The target is a DUF2750 domain-containing protein from Oceanospirillaceae, possibly one domain of it: MRFTPYDEEYAAVPELRGAELLDYFLLRAFETEEVWSLREGKDWMIRDASEHRVMSLWPYKRYASDAALDIWQSGRPDAVALEYFLEDIIPELIADNILFDVMPRNGETGFLISPQKLASIFEGMMDAGEYRLDG

The starting binder is a nanobody, numbered sequentially along its chain: QVQLVESGGGLVQPGGSLRLSCAASRSLSSFSSMGWYRQAPGKERESVASHILGLFSDYADSVKGRFTISRDNAKNTVYLQMNSLKPEDTAVYYCTTLDRDTYRISWGQGTQVTVSS

Structure prediction before any mutation:
Amino acid sequence: MRFTPYDEEYAAVPELRGAELLDYFLLRAFETEEVWSLREGKDWMIRDASEHRVMSLWPYKRYASDAALDIWQSGRPDAVALEYFLEDIIPELIADNILFDVMPRNGETGFLISPQKLASIFEGMMDAGEYRLDG
Amino acid sequence: QVQLVESGGGLVQPGGSLRLSCAASRSLSSFSSMGWYRQAPGKERESVASHILGLFSDYADSVKGRFTISRDNAKNTVYLQMNSLKPEDTAVYYCTTLDRDTYRISWGQGTQVTVSS
């Protein structure tokens, strides 16, 4: 199991656009079974972004660290297990009407998605993984 | 529903080569990821090689430099060229895809690769 991006992969991230950012995040977070974001103190960093409150997500520490060094210097990279993210963190964020900003990089917004939709996608991927032989 | 049909597995001696094929029932442009997983008896399934977003290919460290993923868009087929095969490469190899729009993961039936004297 790899927990850092390959050099070619890392170099290609700036080329990702729109739904490609979500697709990349889903693939890597599903494989690693963990999700990275930023903390402020003991709480997750939640930012105002136009008309939304958002929490950033990455599949690897390196991307979260890059963002913290670049534009979110009060943030400290931290991870949670995917299962805990889905079962414990997402329900709280739904209650607080917070969106995810997936794979922000180079100071640009990533892919915005609701916690409900993201959880639905991961649950579908996990179900298909359990039944890897269709039919 | 997407159907994935693998072929090309078999018995080969250490140091030998095989090429696995995976024919998809749909254009490869409909997938954000295409790849190969393997599972040996008593072990967890592991990713072997993936082609991601049309932009890059990843390989497990254990196969890097020996295995190459490729594709033929006209034939809707993904390949895994396996060189310098070792006994530890013995496993059932599965073709996988991630649907670009629905995020459904699809799996083939698997093809057995056995590396033995």

The site is mostly helical. One stretch of the target mixes acidic residues (Glu9, Glu20, Asp23) with hydrophobic ones (Tyr24, Leu27, Phe30) and the basic Arg28. Another supplies Ile121 and Met125, and loops add Tyr6 and Leu16. All structures here are predicted, and every verdict on binding is computed from them rather than measured.

The starting nanobody, which the prediction cannot place reliably on the target, is the first working design. Replacements are always in the binder, and each step is compared with the working design.

## Step 1: positions 98 and 103

What does Leu98→Asn + Tyr103→Arg do in CDR3? Predicted binding is weaker, so the start is kept. Two largely hydrophobic side chains become more polar, which may remove useful surface, but neither design docks convincingly enough to tell.

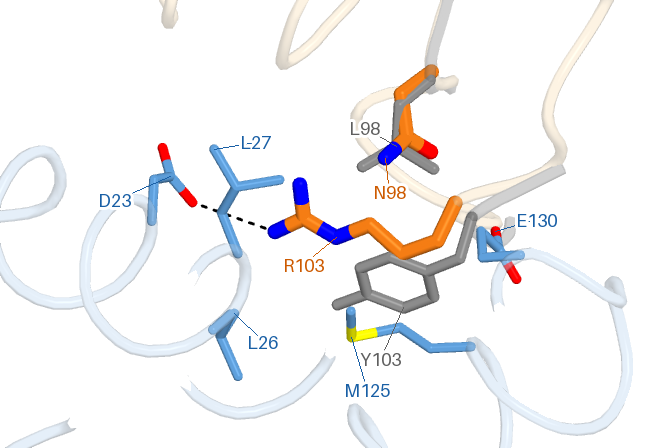
Leu98→Asn + Tyr103→Arg near target Asp23, Leu27 and Met125, with the old binder laid onto the new pose; old side chains are gray, new ones orange and target residues blue. These views use one predicted model apiece and draw its polar contacts as dashes; only those that persist from model to model count as bonds in the text.

## Step 2: position 32

How does Ser32→Asp in CDR1 fare? The modelled interaction gets weaker, and the replacement is dropped. Extra negative charge could be unwelcome on an acidic target, though the placement is too uncertain to show this.

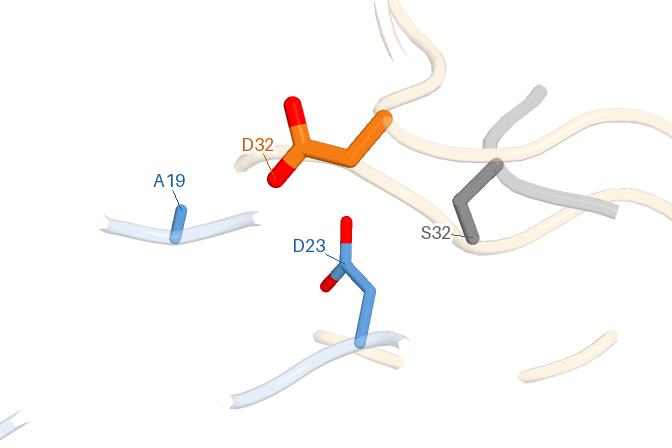
Ser32→Asp with target Ala19 and Asp23.

## Step 3: position 103

What follows from Tyr103→Asp? It is predicted to be deleterious, and the start remains the working design. An aromatic ring gives way to a small acid, with no dependable contacts to explain the result.

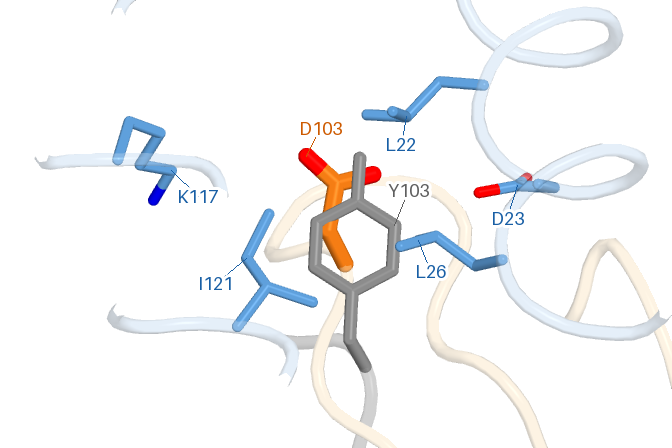
Tyr103→Asp with target Asp23, Leu26 and Ile121.

## Step 4: positions 32 and 56

What is the effect of Ser32→Gly + Phe56→Thr, in CDR1 and CDR2? This variant is predicted to bind more weakly and is set aside. Both side chains shrink, but the docking stays unresolved and neither can be singled out.

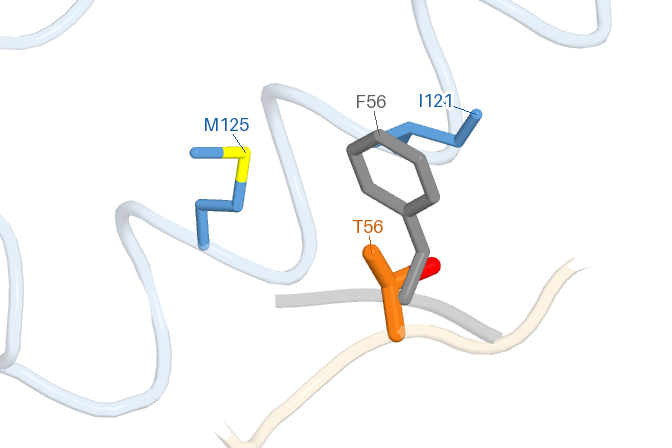
Phe56→Thr near target Ile121 and Met125, with the old binder laid onto the new pose.

## Step 5: positions 32 and 105

How does the complex respond to Ser32→Ile + Ile105→Phe? Predicted binding is far stronger, and this becomes the working design. A well-defined binding mode appears, with Ile32 of CDR1 against target Asp23 and Leu27, and Phe105 of CDR3 against target Phe30 and Met125. Burying nonpolar surface from two loops plausibly anchors the nanobody, although the gain belongs to the pair.

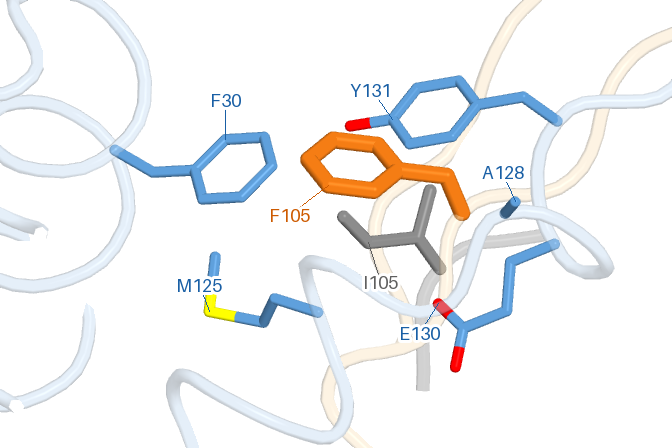
Ile105→Phe with target Phe30, Met125 and Ala128.

## Step 6: positions 58 and 104

What comes of Asp58→Glu + Arg104→Thr? The pair is predicted to be neutral and is not carried forward. In CDR2, Glu58 keeps the aspartate's contact with target Tyr6 and its salt bridge to Arg28. It still lies near the like-charged Glu9 and now also approaches Glu31. Position 104 in CDR3 has no consistent partner before or after, so the essentials seem preserved.

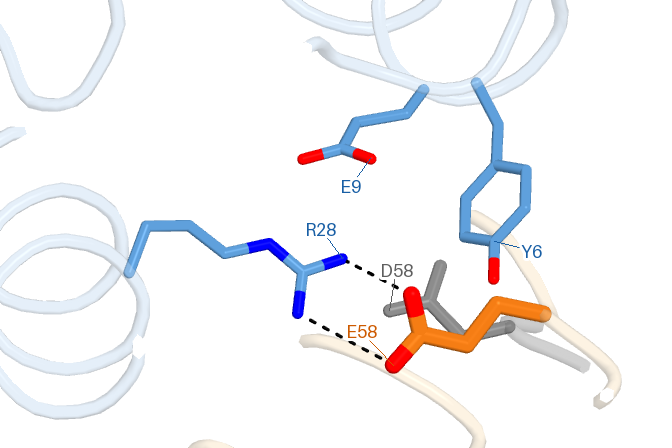
Asp58→Glu with target Tyr6, Glu9 and Arg28.

## Step 7: positions 53 and 104

Where does Leu53→Tyr + Arg104→Asp lead? The modelled interaction gets much weaker, and the pair is discarded. Leu53 of CDR2 rests against target Glu20 and Tyr24 in the working design, whereas the variant cannot be placed reliably. Tyrosine may be too bulky there, or the charge reversal at 104 may suit the acidic target poorly.

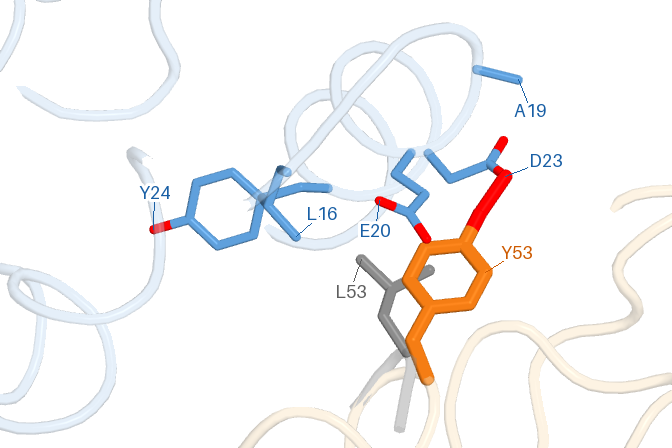
Leu53→Tyr with target Leu16, Glu20 and Tyr24.

## Step 8: positions 32 and 55

What happens with Ile32→Asn + Leu55→Lys? Together they are predicted to destabilize the complex greatly, and the working design stands. Asn32 hydrogen-bonds to target Asp23 but loses isoleucine's contact with Leu27. In CDR2, Lys55 keeps leucine's contact with target Leu16 and adds a salt bridge to Glu20. The binder's Arg45 also meets target Leu133. The lost hydrophobic packing may outweigh the new polar bonds, but this step cannot separate the two replacements.

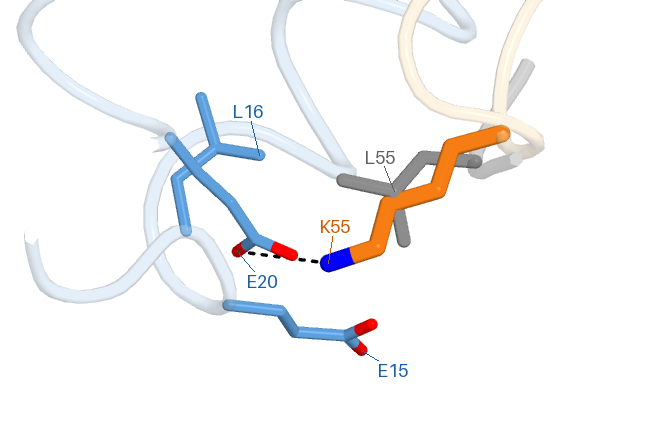
Leu55→Lys with target Glu15, Leu16 and Glu20.

## Step 9: positions 32 and 57

What does Ile32→Arg + Ser57→His bring? Predicted binding is far weaker, so both are dropped. In the working design, Ile32 touches target Asp23 and Leu27, while Ser57 of CDR2 only grazes Glu8. The variant has no trustworthy placement. Losing the compact nonpolar residue at 32 is a plausible cause, though histidine may contribute.

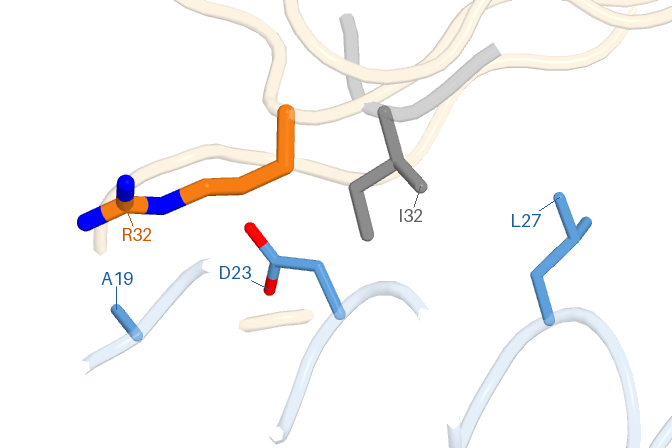
Ile32→Arg with target Ala19, Asp23 and Leu27.

## Step 10: position 98

How does Leu98→Phe in CDR3 turn out? The variant is predicted to bind more tightly and becomes the working design. Leucine reaches target Leu27, whereas phenylalanine spans both Leu27 and Met125. The binder's Phe105 trades Met125 for Leu27, and its Tyr59 loses a backbone hydrogen bond to target Tyr6. The larger ring seems to fill the hydrophobic patch well enough to cover that loss.

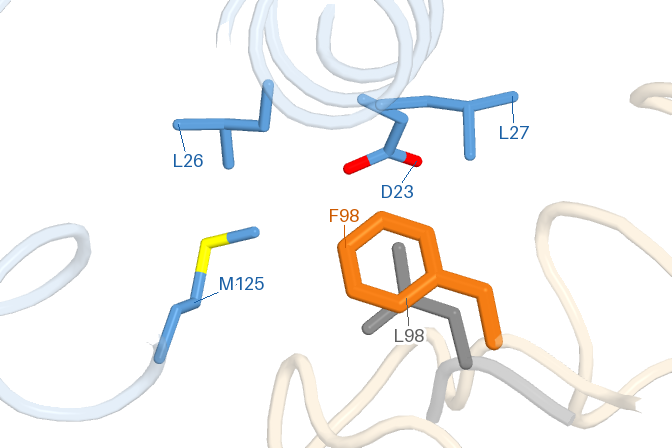
Leu98→Phe with target Leu26, Leu27 and Met125.

## Step 11: position 33

What does Ser33→Thr do in CDR1? The modelled interaction gets weaker, and serine stays. Serine just brushes target Leu27, while threonine sits firmly against it. The contacts do not explain the decline, though the added methyl group might crowd an already occupied patch.

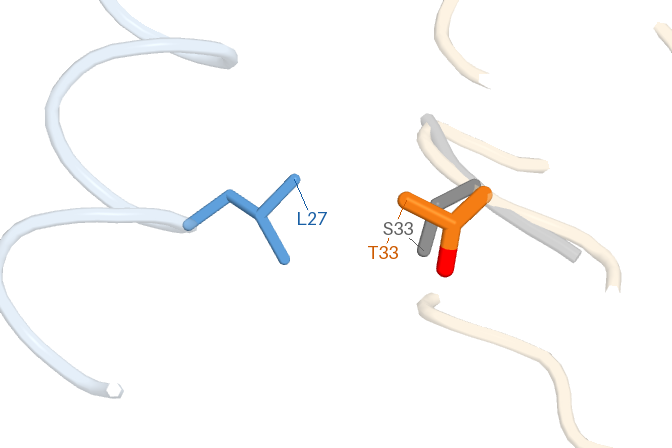
Ser33→Thr with target Leu27.

## Step 12: position 53

What is the result of Leu53→Val? It is predicted to be strongly deleterious and is not kept. Leucine reaches target Glu20 and Tyr24, but valine makes no lasting contact. The binder's Phe56 also loses target Ala12 and Tyr24, while Leu55 picks up Ala12, Val13 and Tyr24. Leucine's length and shape therefore seem to help seat its CDR2 neighbours.

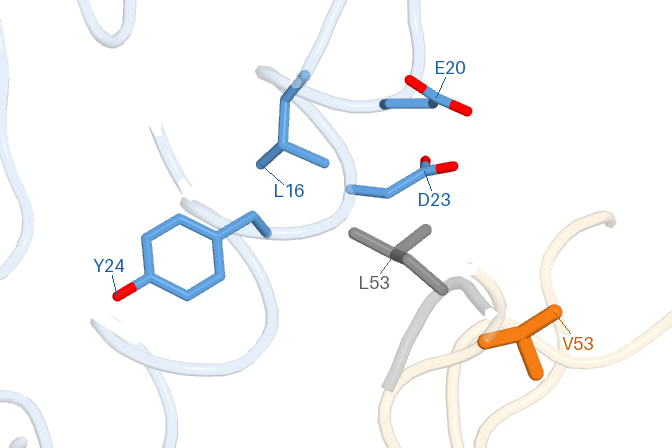
Leu53→Val with target Leu16, Glu20 and Tyr24.

## Step 13: positions 52 and 56

How does Ile52→Glu + Phe56→His in CDR2 compare? Predicted binding is about the same, and the working design is retained. The nanobody shifts on the target. Position 52 exchanges contact with target Leu27 for a salt bridge to Arg28, close to the like-charged Glu9, while the binder's Asp58 loses both of those interactions. Phe56 lies against target Glu9, Ala12 and Tyr24, whereas His56 meets Tyr6, Glu8 and Glu9, hydrogen-bonding to the last. The binder's Leu53 moves from Glu20 to Glu9 and Leu27. Gains and losses apparently balance.

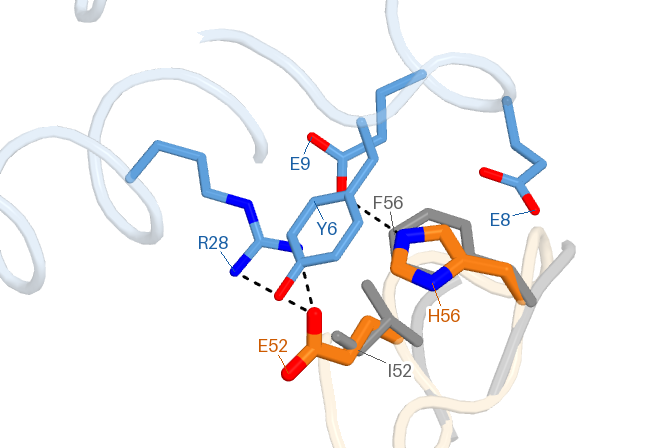
Ile52→Glu + Phe56→His near target Tyr6, Glu8, Glu9 and Arg28, with the old binder laid onto the new pose.

## Step 14: position 58

What follows from Asp58→Phe? The variant is predicted to bind much more weakly, so aspartate stays. Phenylalanine touches target Tyr6 and Glu9 and removes the like-charge pairing with Glu9, but it forfeits the salt bridge to Arg28. The binder's Phe56 also loses target Tyr24. Since glutamate is tolerated here in step 6, the negative charge is probably what matters, although the ring's bulk may also count.

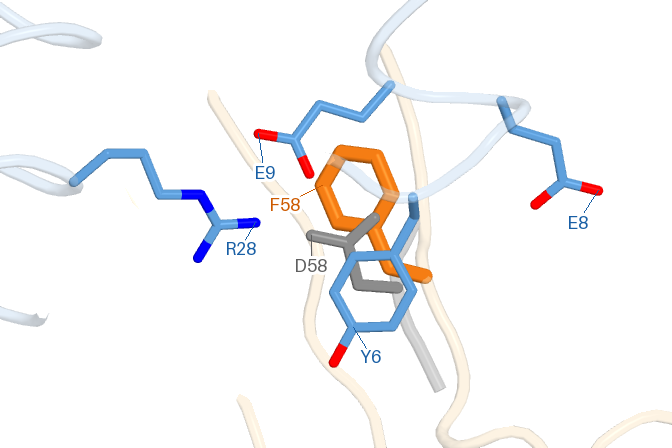
Asp58→Phe with target Tyr6, Glu9 and Arg28.

## Step 15: position 55

What does Leu55→Lys do on its own? It is predicted to stabilize the complex and is carried forward. Leucine touches target Leu16, whereas lysine lies along Glu20, forms a salt bridge with it and hydrogen-bonds to the backbone of Glu15. The binder's Leu53 takes over Leu16 and releases Tyr24. A long, positively charged side chain appears to suit this acidic edge. That points to Ile32→Asn as the likely liability in step 8, with the caveat that Phe98 was then absent.

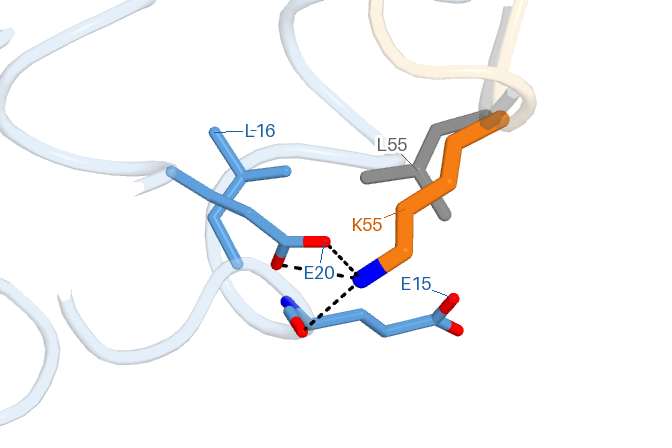
Leu55→Lys with target Glu15, Leu16 and Glu20.

## What the target wants

The best design overall carries Ser32→Ile + Leu55→Lys + Leu98→Phe + Ile105→Phe. It has a confidently modelled interface and far stronger predicted binding than the start: QVQLVESGGGLVQPGGSLRLSCAASRSLSSFISMGWYRQAPGKERESVASHILGKFSDYADSVKGRFTISRDNAKNTVYLQMNSLKPEDTAVYYCTTFDRDTYRFSWGQGTQVTVSS

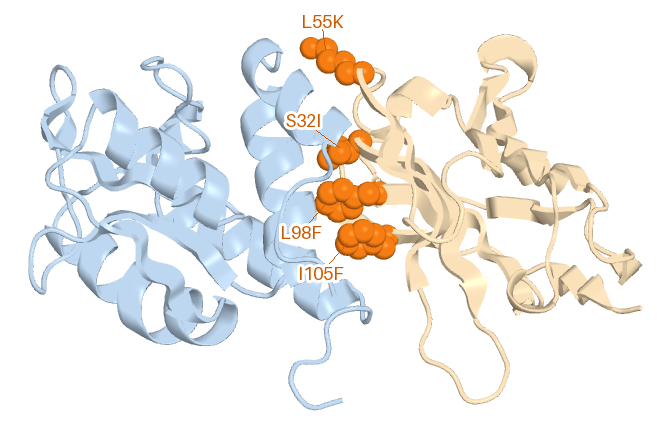
The final complex, with the target pale blue, the binder pale orange and the side chains that differ from the start as orange spheres.

The predictions favor hydrophobic cover for target Leu27, Phe30 and Met125, supplied by the binder's Phe98 and Phe105, with Ile52 also on Leu27. They favor isoleucine at 32, which ends up against target Asp23, and leucine at 53, against Leu16 and Glu20. The binder's Phe56 covers target Glu9, Ala12 and Tyr24, though a polar alternative at 52 and 56 together does about as well.

Around this core, the predictions favor matched charges: lysine at 55 for target Glu20 and an acid at 58 for Arg28. In the final model, the binder's Arg100 forms a salt bridge with target Asp23, while Tyr103 hydrogen-bonds to Asp23 and lies against Leu26, Ile121 and Met125.

The predictions argue against valine at 53, threonine at 33, phenylalanine at 58 and aspartate at 32 or 103. Other polar residues at 32 and tyrosine at 53 also look unfavorable, though they appear only in paired replacements.